# Designing an antibody Fv against a HicA family toxin

The target is a type II toxin-antitoxin system HicA family toxin from a Phycisphaerales bacterium.

Target sequence: MPLPKGLRPRQVVRALQRAGWTVARQAGGHLILSKPGRRPIPVPQHKTIKTGLLRRIIVEAGLTVDEFNDLR

Starting Fv, numbered sequentially along each chain: VH: QVQLVQSGAEVKKPGSSVKVSCKASGYNFTEGDINWVRQAPGQGLEWMGRINPKKGTTDYNGKFKGRVTITADKSTSTAYMELSSLRSEDTAVYYCARTEPILNFIMYWGQGTLVTVSS VL: DIVMTQTPLSLPVTPGEPASISCRSSKSLVDSDGDTLLYWYLQKPGQSPQLLIYQLSYRLSGVPDRFSGSGSGTDFTLKISRVEAEDVGVYYCAQNLEKPYTFGGGTKVEIK

Here is the predicted structure of the unmutated complex.
């Protein structure tokens, strides 16, 4: 499955929440999500998520693209 | 770290107005609403209204319609709530509170401002 | 306006015992995306409210796992599995599905 284009931040956060991530705090125009044992993931608060950033988020979340697409 | 710092306590007479300030730091002030919530002594929380600092649009609780004005100054990252025609029932702690703009819920609160309305 | 009704108004608890707080909304809080827009705040004595639970059941990071939120579209419960002294304060449920945003009347949790 190809990376989706034009995702809004809420769609990305929803997938991360379904993968066990929760909101921790806000910093520097980003919503910070956390999961025990992993580095926090910043999600930009007001822009469509570009594919390069989306790929990084998916990798940092420990997901495949297919797993991410099933969770969004 | 997100901070909302409010102006100090005020004592006002009935019929006058009060304007409470809320200075935001630690985030882009134009991203996310500033809400105003009050709490009368010994009572619960009551949402008064909000402003979108980017667009300047507002919504008010109809209970306060005509008496509450919420504004924002982007240059100072400061929101204001003005309540006019004060009554003794308006004695309360007034909070500003920031909405997280992705999930759209109130996440961060100011320290509160006590406004006392008495003769 | 959506009316939020909390019970009980006062909840004295022995430390280490469970606590359960009920909240009921006059209208379903499920939005068009299927998210339930129900939130739990704690106001500790002398402090501003702080968020504990967002969208029905998600704990904000740093909130102890002894807190859990659950419910349907109109009936909601906050459970504390073992109450600790730091948990005292007034708990409020809240909705942001529709403006005006509304809060429950509060539940005061105290150590007896």
């Amino acid at each position: 499955m190809p990376l989706p284009k034009g995702l809004r931040p809420r769609q990305v956060v929803r997938a991360l929440q379904r993968a066990g991530w929760t909101v921790a705090r806000q910093a520097g125009g980003h919503l910070i999500l956390s999961k025990p044992g992993r580095r926090p993931i910043p999600v930009p608060q007001h822009k469509t998520i570009k594919t390069g950033l989306l790929r990084r988020i998916i990798v940092e979340a420990g997901l495949t693209v297919d797993e991410f697409n099933d969770l969004r | 770290q997100v901070q909302l710092v409010q102006s100090g306590a005020e004592v006002k007479k009935p019929g006058s107005s009060v304007k409470v300030s809320c200075k935001a730091s630690g985030y882009n002030f134009t991203e996310g609403d500033i809400n105003w919530v009050r709490q009368a002594p010994g009572q619960g929380l009551e949402w008064m209204g909000r402003i979108n600092p980017k667009k300047g649009t507002t919504d008010y609780n109809g209970k306060f319609k005509g008496r509450v004005t919420i504004t924002a100054d982007k240059s100072t990252s400061t929101a204001y709530m003005e309540l006019s025609s004060l009554r003794s029932e308006d004695t309360a702690v007034y909070y500003c509170a920031r909405t997280e703009p992705i999930l759209n819920f109130i996440m961060y609160w100011g320290q509160g401002t006590l406004v006392t309305v008495s003769s | 306006d959506i009316v939020m009704t909390q019970t009980p108004l006062s909840l004295p608890v022995t430390p280490g015992e469970p606590a359960s707080i009920s909240c009921r909304s006059s209208k379903s809080l499920v939005d068009s995306d299927g998210d339930t827009l129900l939130y739990w705040y704690l106001q500790k004595p002398g402090q501003s409210p702080q968020l504990l639970i967002y969208q029905l059941s998600y704990r904000l990071s740093g909130v102890p796992d002894r807190f859990s939120g659950s419910g349907s579209g109109t009936d909601f419960t906050l459970k504390i599995s073992r109450v600790e002294a730091e948990d005292v304060g007034v708990y409020y449920c809240a909705q942001n599905l529709e403006k005006p945003y509304t809060f429950g009347g509060g539940t005061k949790v105290e150590i007896k």

Every structure and binding change here is a computational prediction, not an experimental observation.

## The light chain loops and framework

From what the model says, the first round's VL D33E and VL L56G likely enhance binding. In CDR-L1, D33 forms a salt bridge with target R10 and a backbone hydrogen bond with R14. The longer E33 bridges target R8, R10 and R14, so its reach plausibly suits this arginine cluster. VL 56 makes no steady contact either way, but the pair leaves the credit unassigned. Both mutations enter the incumbent, the best design so far.

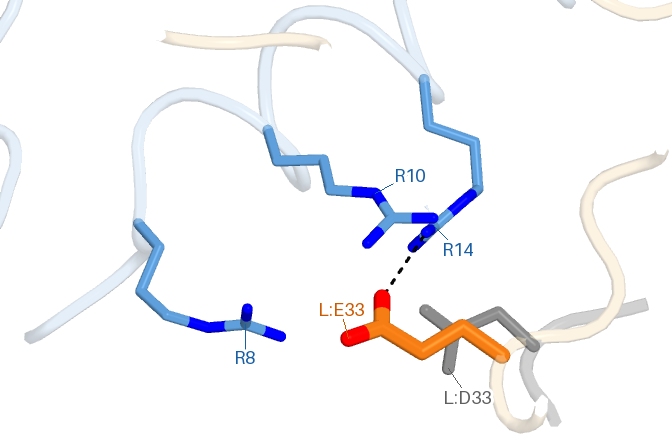
VL D33E beside target R8, R10 and R14, with the old side chain gray, the new one orange and the target blue. Each close-up shows one of several predicted models, with close polar atoms joined by dashes; the text goes by what most predictions agree on, which may be fewer bonds.

Owing to VH Y27F and VL Y54R, the complex is predicted to weaken sharply. VH Y27 only grazes the target, whereas framework residue VL Y54 rests against target Q17 and V23, hydrogen bonding to Q17 and the V23 backbone. Replacing that ring with a positive charge, facing an arginine-rich target, is the likelier culprit, though the variant cannot be placed reliably.

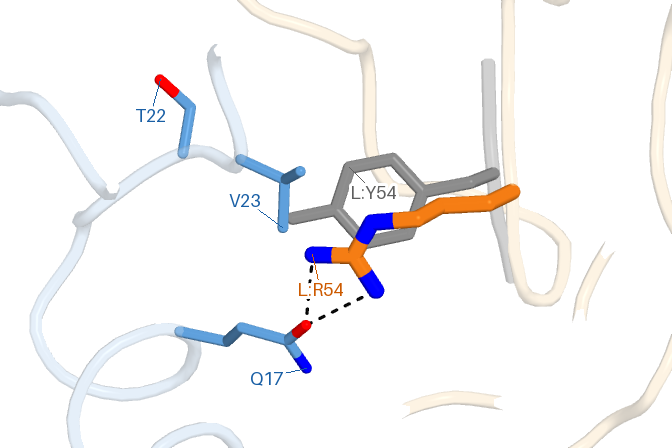
VL Y54R with target Q17, T22 and V23.

After VH N52D and VL S61A, the binder is expected to bind tighter. In CDR-L2, alanine gives up serine's side-chain hydrogen bonds to target T22, S34 and V23, but keeps the backbone pairing with V23 and the contact with A24. The hydroxyl seems dispensable. VH 52 has no lasting contact before or after, so the contacts don't explain the gain. Both mutations carry forward.

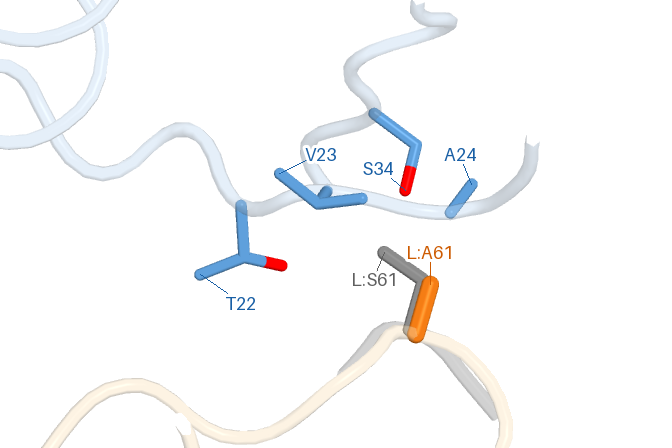
VL S61A with target T22, V23, A24 and S34.

In the model, VL D31T with VL L60S greatly diminishes binding. D31 pairs with target R10 and L60 lies against target V23, so this round removes both a charge and a hydrophobic side chain. Either loss could matter, and the resulting pose is too uncertain to tell.

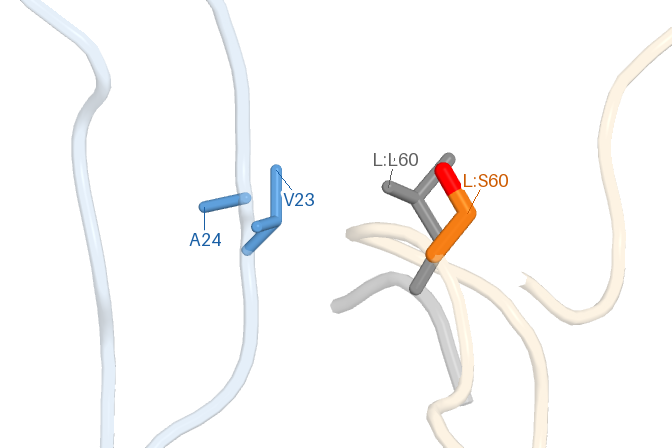
VL L60S, overlaid on the earlier design's pose, with target V23 and A24.

## CDR-H3 and the neighboring light chain

With VH L103V and VL Y58S, the predicted complex weakens greatly. The shorter V103 still touches target L31 but no longer reaches V13, while S58 loses the tyrosine's contact with target Q17. Several CDR-L1 salt bridges also disappear. Shrinking both side chains probably leaves the target's helix poorly covered.

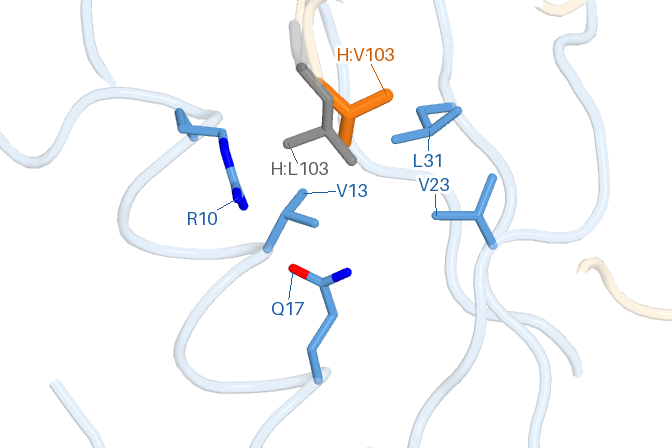
VH L103V with target R10, V13, Q17, V23 and L31.

After VH I102V, the binder is predicted to bind more loosely. At the tip of CDR-H3, I102 nestles among target P9, R10, L31, V43 and Q45. Valine, one carbon smaller, keeps these contacts except V43, suggesting that it fills this largely hydrophobic site less snugly.

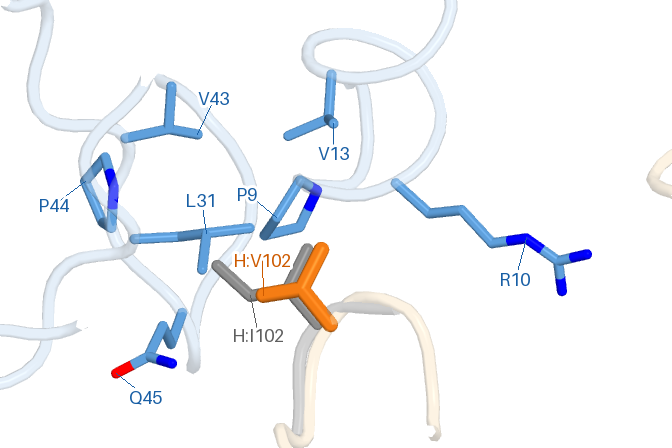
VH I102V with target P9, R10, V13, L31, V43 and Q45.

From what the model says, VH P101S and VL L60Y likely cut binding severely. S101 hydrogen bonds to target Q45, where proline simply rested. Y60 keeps leucine's contact with target V23 and adds contact and a hydrogen bond with A24. These additions don't explain the loss; perhaps CDR-H3 needs proline's rigidity, or the ring fits awkwardly.

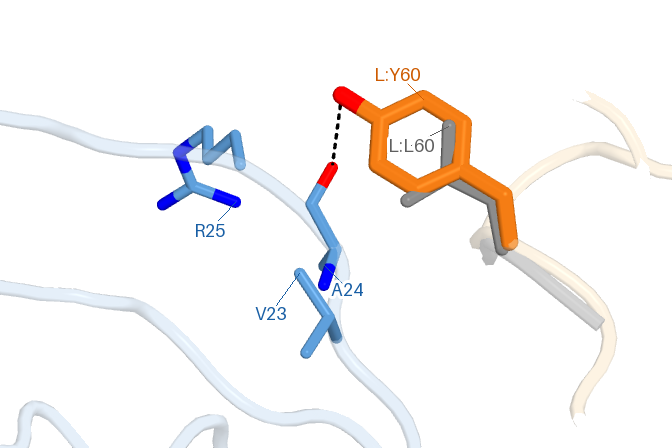
VL L60Y with target V23, A24 and R25.

Owing to VH I102L and VL E33D, the modelled complex becomes much weaker. Leucine matches isoleucine in size but branches differently, and it misses target V43. Returning to D33 keeps the salt bridges to target R10 and R14 but forfeits R8. Shape and reach may both contribute.

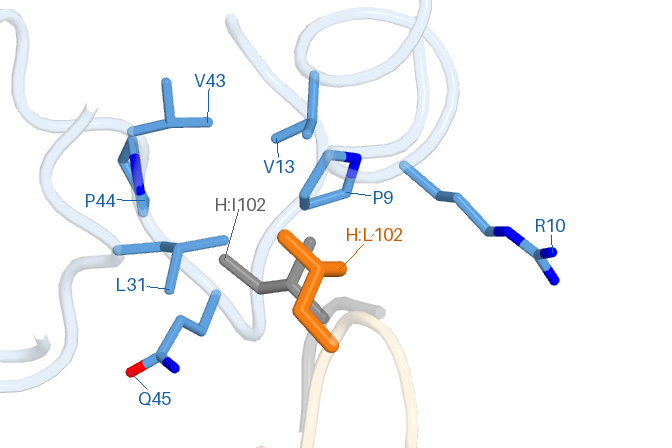
VH I102L with target P9, R10, L31, V43 and Q45.

After VH E100L, the binder is expected to bind far more loosely. E100 lies against target L31, which might seem to invite a hydrophobic replacement, yet the leucine variant has no dependable pose. Glutamate also hydrogen bonds to target Q45 in some designs and complements the target's positive charge, which may be what leucine cannot replace.

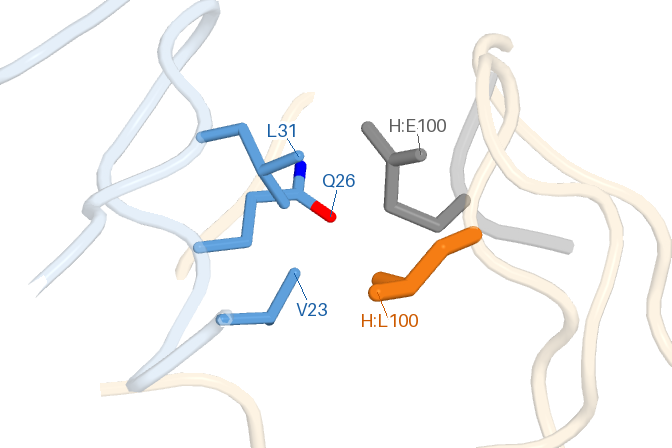
VH E100L with target V23, Q26 and L31.

## CDR-L2 and its surroundings

According to the model, VL R59T likely has little effect on binding. Both residues hydrogen bond to target T22 through their own backbone, which probably makes the side chain unimportant. The incumbent keeps R59.

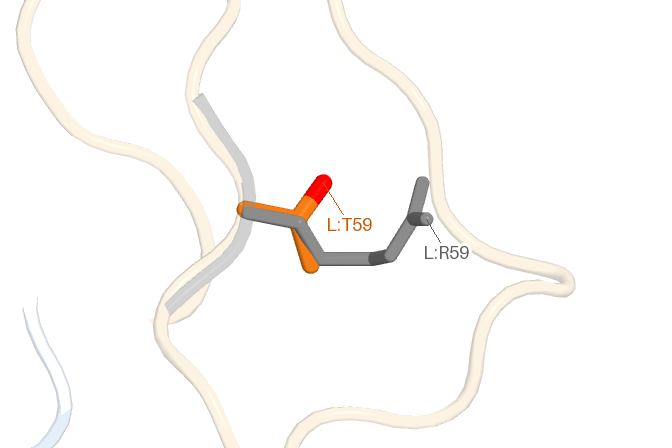
VL R59T, with no target residue close enough to be drawn.

With VL D31T and VL Y54F, the complex is predicted to weaken drastically, and its pose becomes uncertain. Threonine cannot supply the salt bridge to target R10. Phenylalanine keeps the ring but lacks the hydroxyl for hydrogen bonding near target Q17 and V23. D31T has now featured in two steep declines, though never alone.

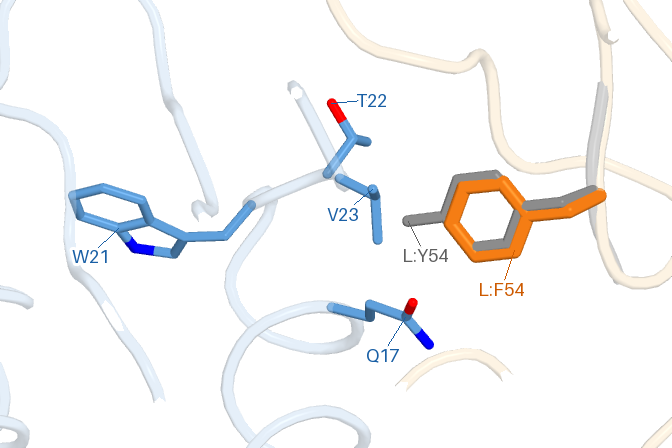
VL Y54F, overlaid on the earlier design's pose, with target Q17, W21, T22 and V23.

After VL Y54G and VL Y58W, the computed binding is much looser. Both tyrosines lean on target Q17 in the incumbent. Glycine presumably leaves a gap, while tryptophan may crowd the helix, but there is no trustworthy pose to confirm either idea.

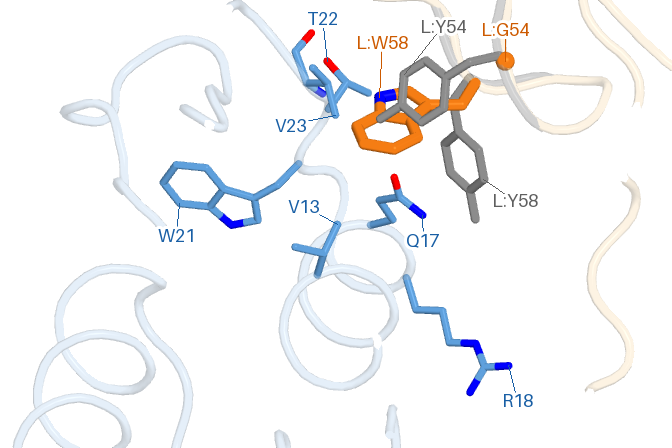
VL Y58W and VL Y54G, overlaid on the earlier design's pose, with target V13, Q17, R18 and V23.

## From the base of CDR-H3 to its tip

From what the model says, VH Y108F likely diminishes binding. Y108 sits against target Q26 and hydrogen bonds to its backbone, whereas F108 loses the bond and only brushes Q26. Since the hydroxyl is the sole difference, it appears to hold the ring in place.

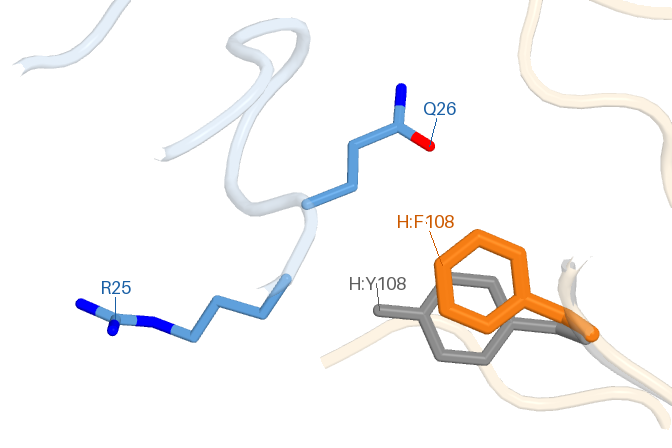
VH Y108F with target R25 and Q26.

Owing to VH I102P, the complex is expected to weaken. Proline stays against target P9, R10 and L31 but loses V43 and Q45. Nearby, VH R98 lets go of target Q26 and VH L103 of target L31, hinting that the compact, rigid ring also disturbs the loop.

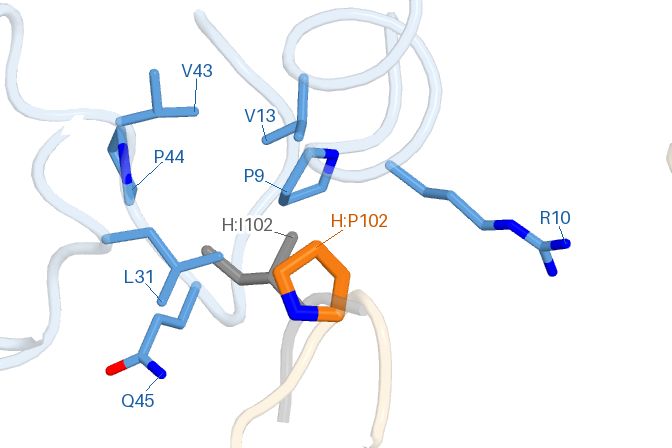
VH I102P with target P9, R10, L31, V43 and Q45.

After VH R98Q, the binder is predicted to bind tighter. At the base of CDR-H3, glutamine preserves arginine's hydrogen bond to target Q26 without the positive charge, plausibly easing repulsion from this basic target. VH E31 gains a hydrogen bond to target H46, and VH E100 one to target Q45. VH I102 loses target V43, so that contact is apparently not essential. Q98 joins the incumbent.

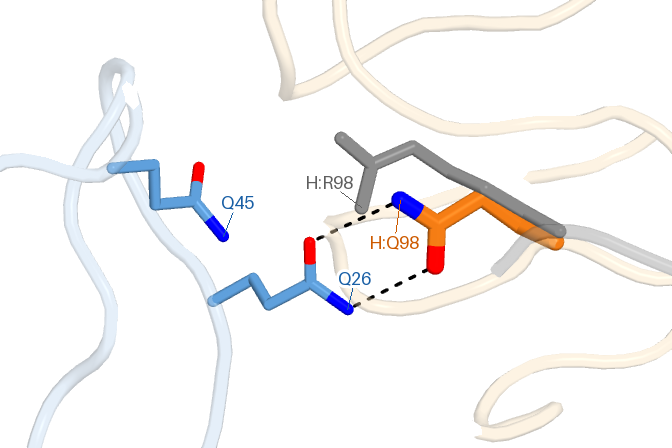
VH R98Q with target Q26 and Q45.

In the model, VH P101L and VL L60W greatly reduce binding. L101 extends from target Q45 to H46, and W60 from target V23 to A24. Meanwhile, VH E100 and Y108 stop resting against target Q26, and VH M107 leaves target V23. As with the earlier pair at these positions, new local contacts seem not to repay the loss of proline or the bulk of a ring.

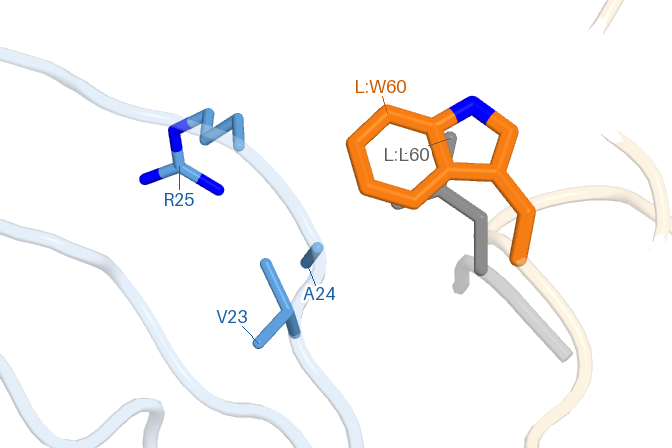
VL L60W with target V23, A24 and R25.

With VH I102W, the predicted complex weakens sharply. Tryptophan abandons target P9, R10 and V13 for Q26, G29, H30 and P44, keeping L31 and Q45 and hydrogen bonding to the backbone of V43 and P44. VH E31 also loses target H46. The ring seems too large for isoleucine's site, and its new contacts do not compensate.

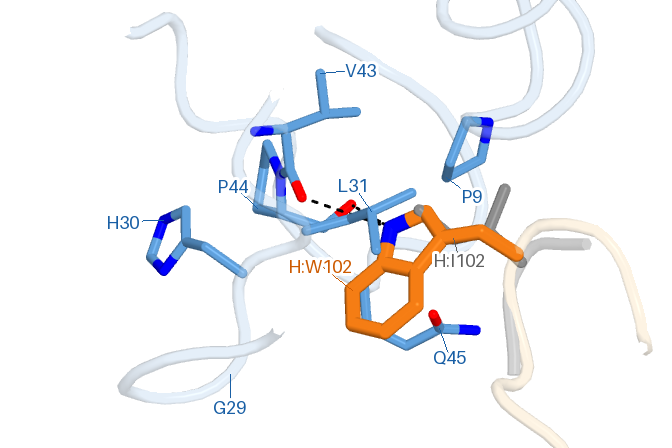
VH I102W with target P9, G29, H30, L31, V43, P44 and Q45.

## What the target asks of a binder

The best design carries VH N52D and R98Q with VL D33E, L56G and S61A. It has a confidently modelled interface and is predicted to bind far better than the starting Fv.

Final sequence: VH: QVQLVQSGAEVKKPGSSVKVSCKASGYNFTEGDINWVRQAPGQGLEWMGRIDPKKGTTDYNGKFKGRVTITADKSTSTAYMELSSLRSEDTAVYYCAQTEPILNFIMYWGQGTLVTVSS VL: DIVMTQTPLSLPVTPGEPASISCRSSKSLVDSEGDTLLYWYLQKPGQSPQLLIYQGSYRLAGVPDRFSGSGSGTDFTLKISRVEAEDVGVYYCAQNLEKPYTFGGGTKVEIK

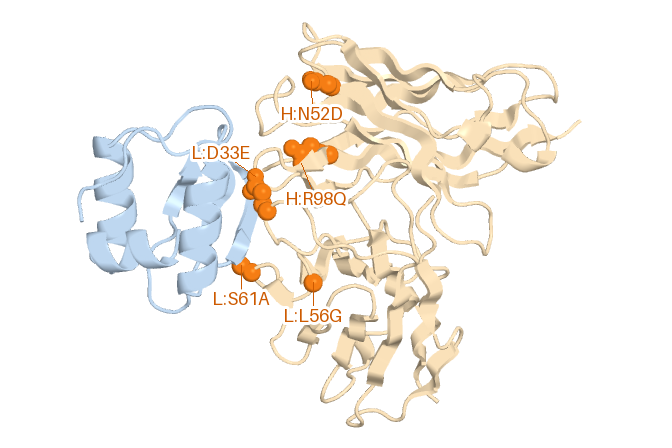
The final complex, with the target pale blue, the binder pale orange and the side chains that differ from the start as orange spheres.

The predictions favor acidic side chains facing target R8, R10 and R14: VL D31, D35 and the longer E33. Around target P9, V13 and L31, they favor closely fitted aliphatic residues, especially VH I102, which outperforms valine, proline and tryptophan in single mutations. Near target Q26 and Q45, they prefer neutral VH Q98, acidic VH E100 and the hydroxyl of VH Y108.

Along target Q17 and T22 to A24, the favored design retains VL Y54, Y58 and L60, with backbone hydrogen bonds from VL 59 and 61, where small side chains suffice. The case for keeping VL D31, Y54, Y58 and L60, and VH P101 and L103, rests on paired mutations, while VL D35 was never varied.

The predictions argue against removing acidic contacts, dropping hydrogen-bonding tyrosine hydroxyls, or putting large rings in place of well-fitted aliphatic side chains merely to gain contacts.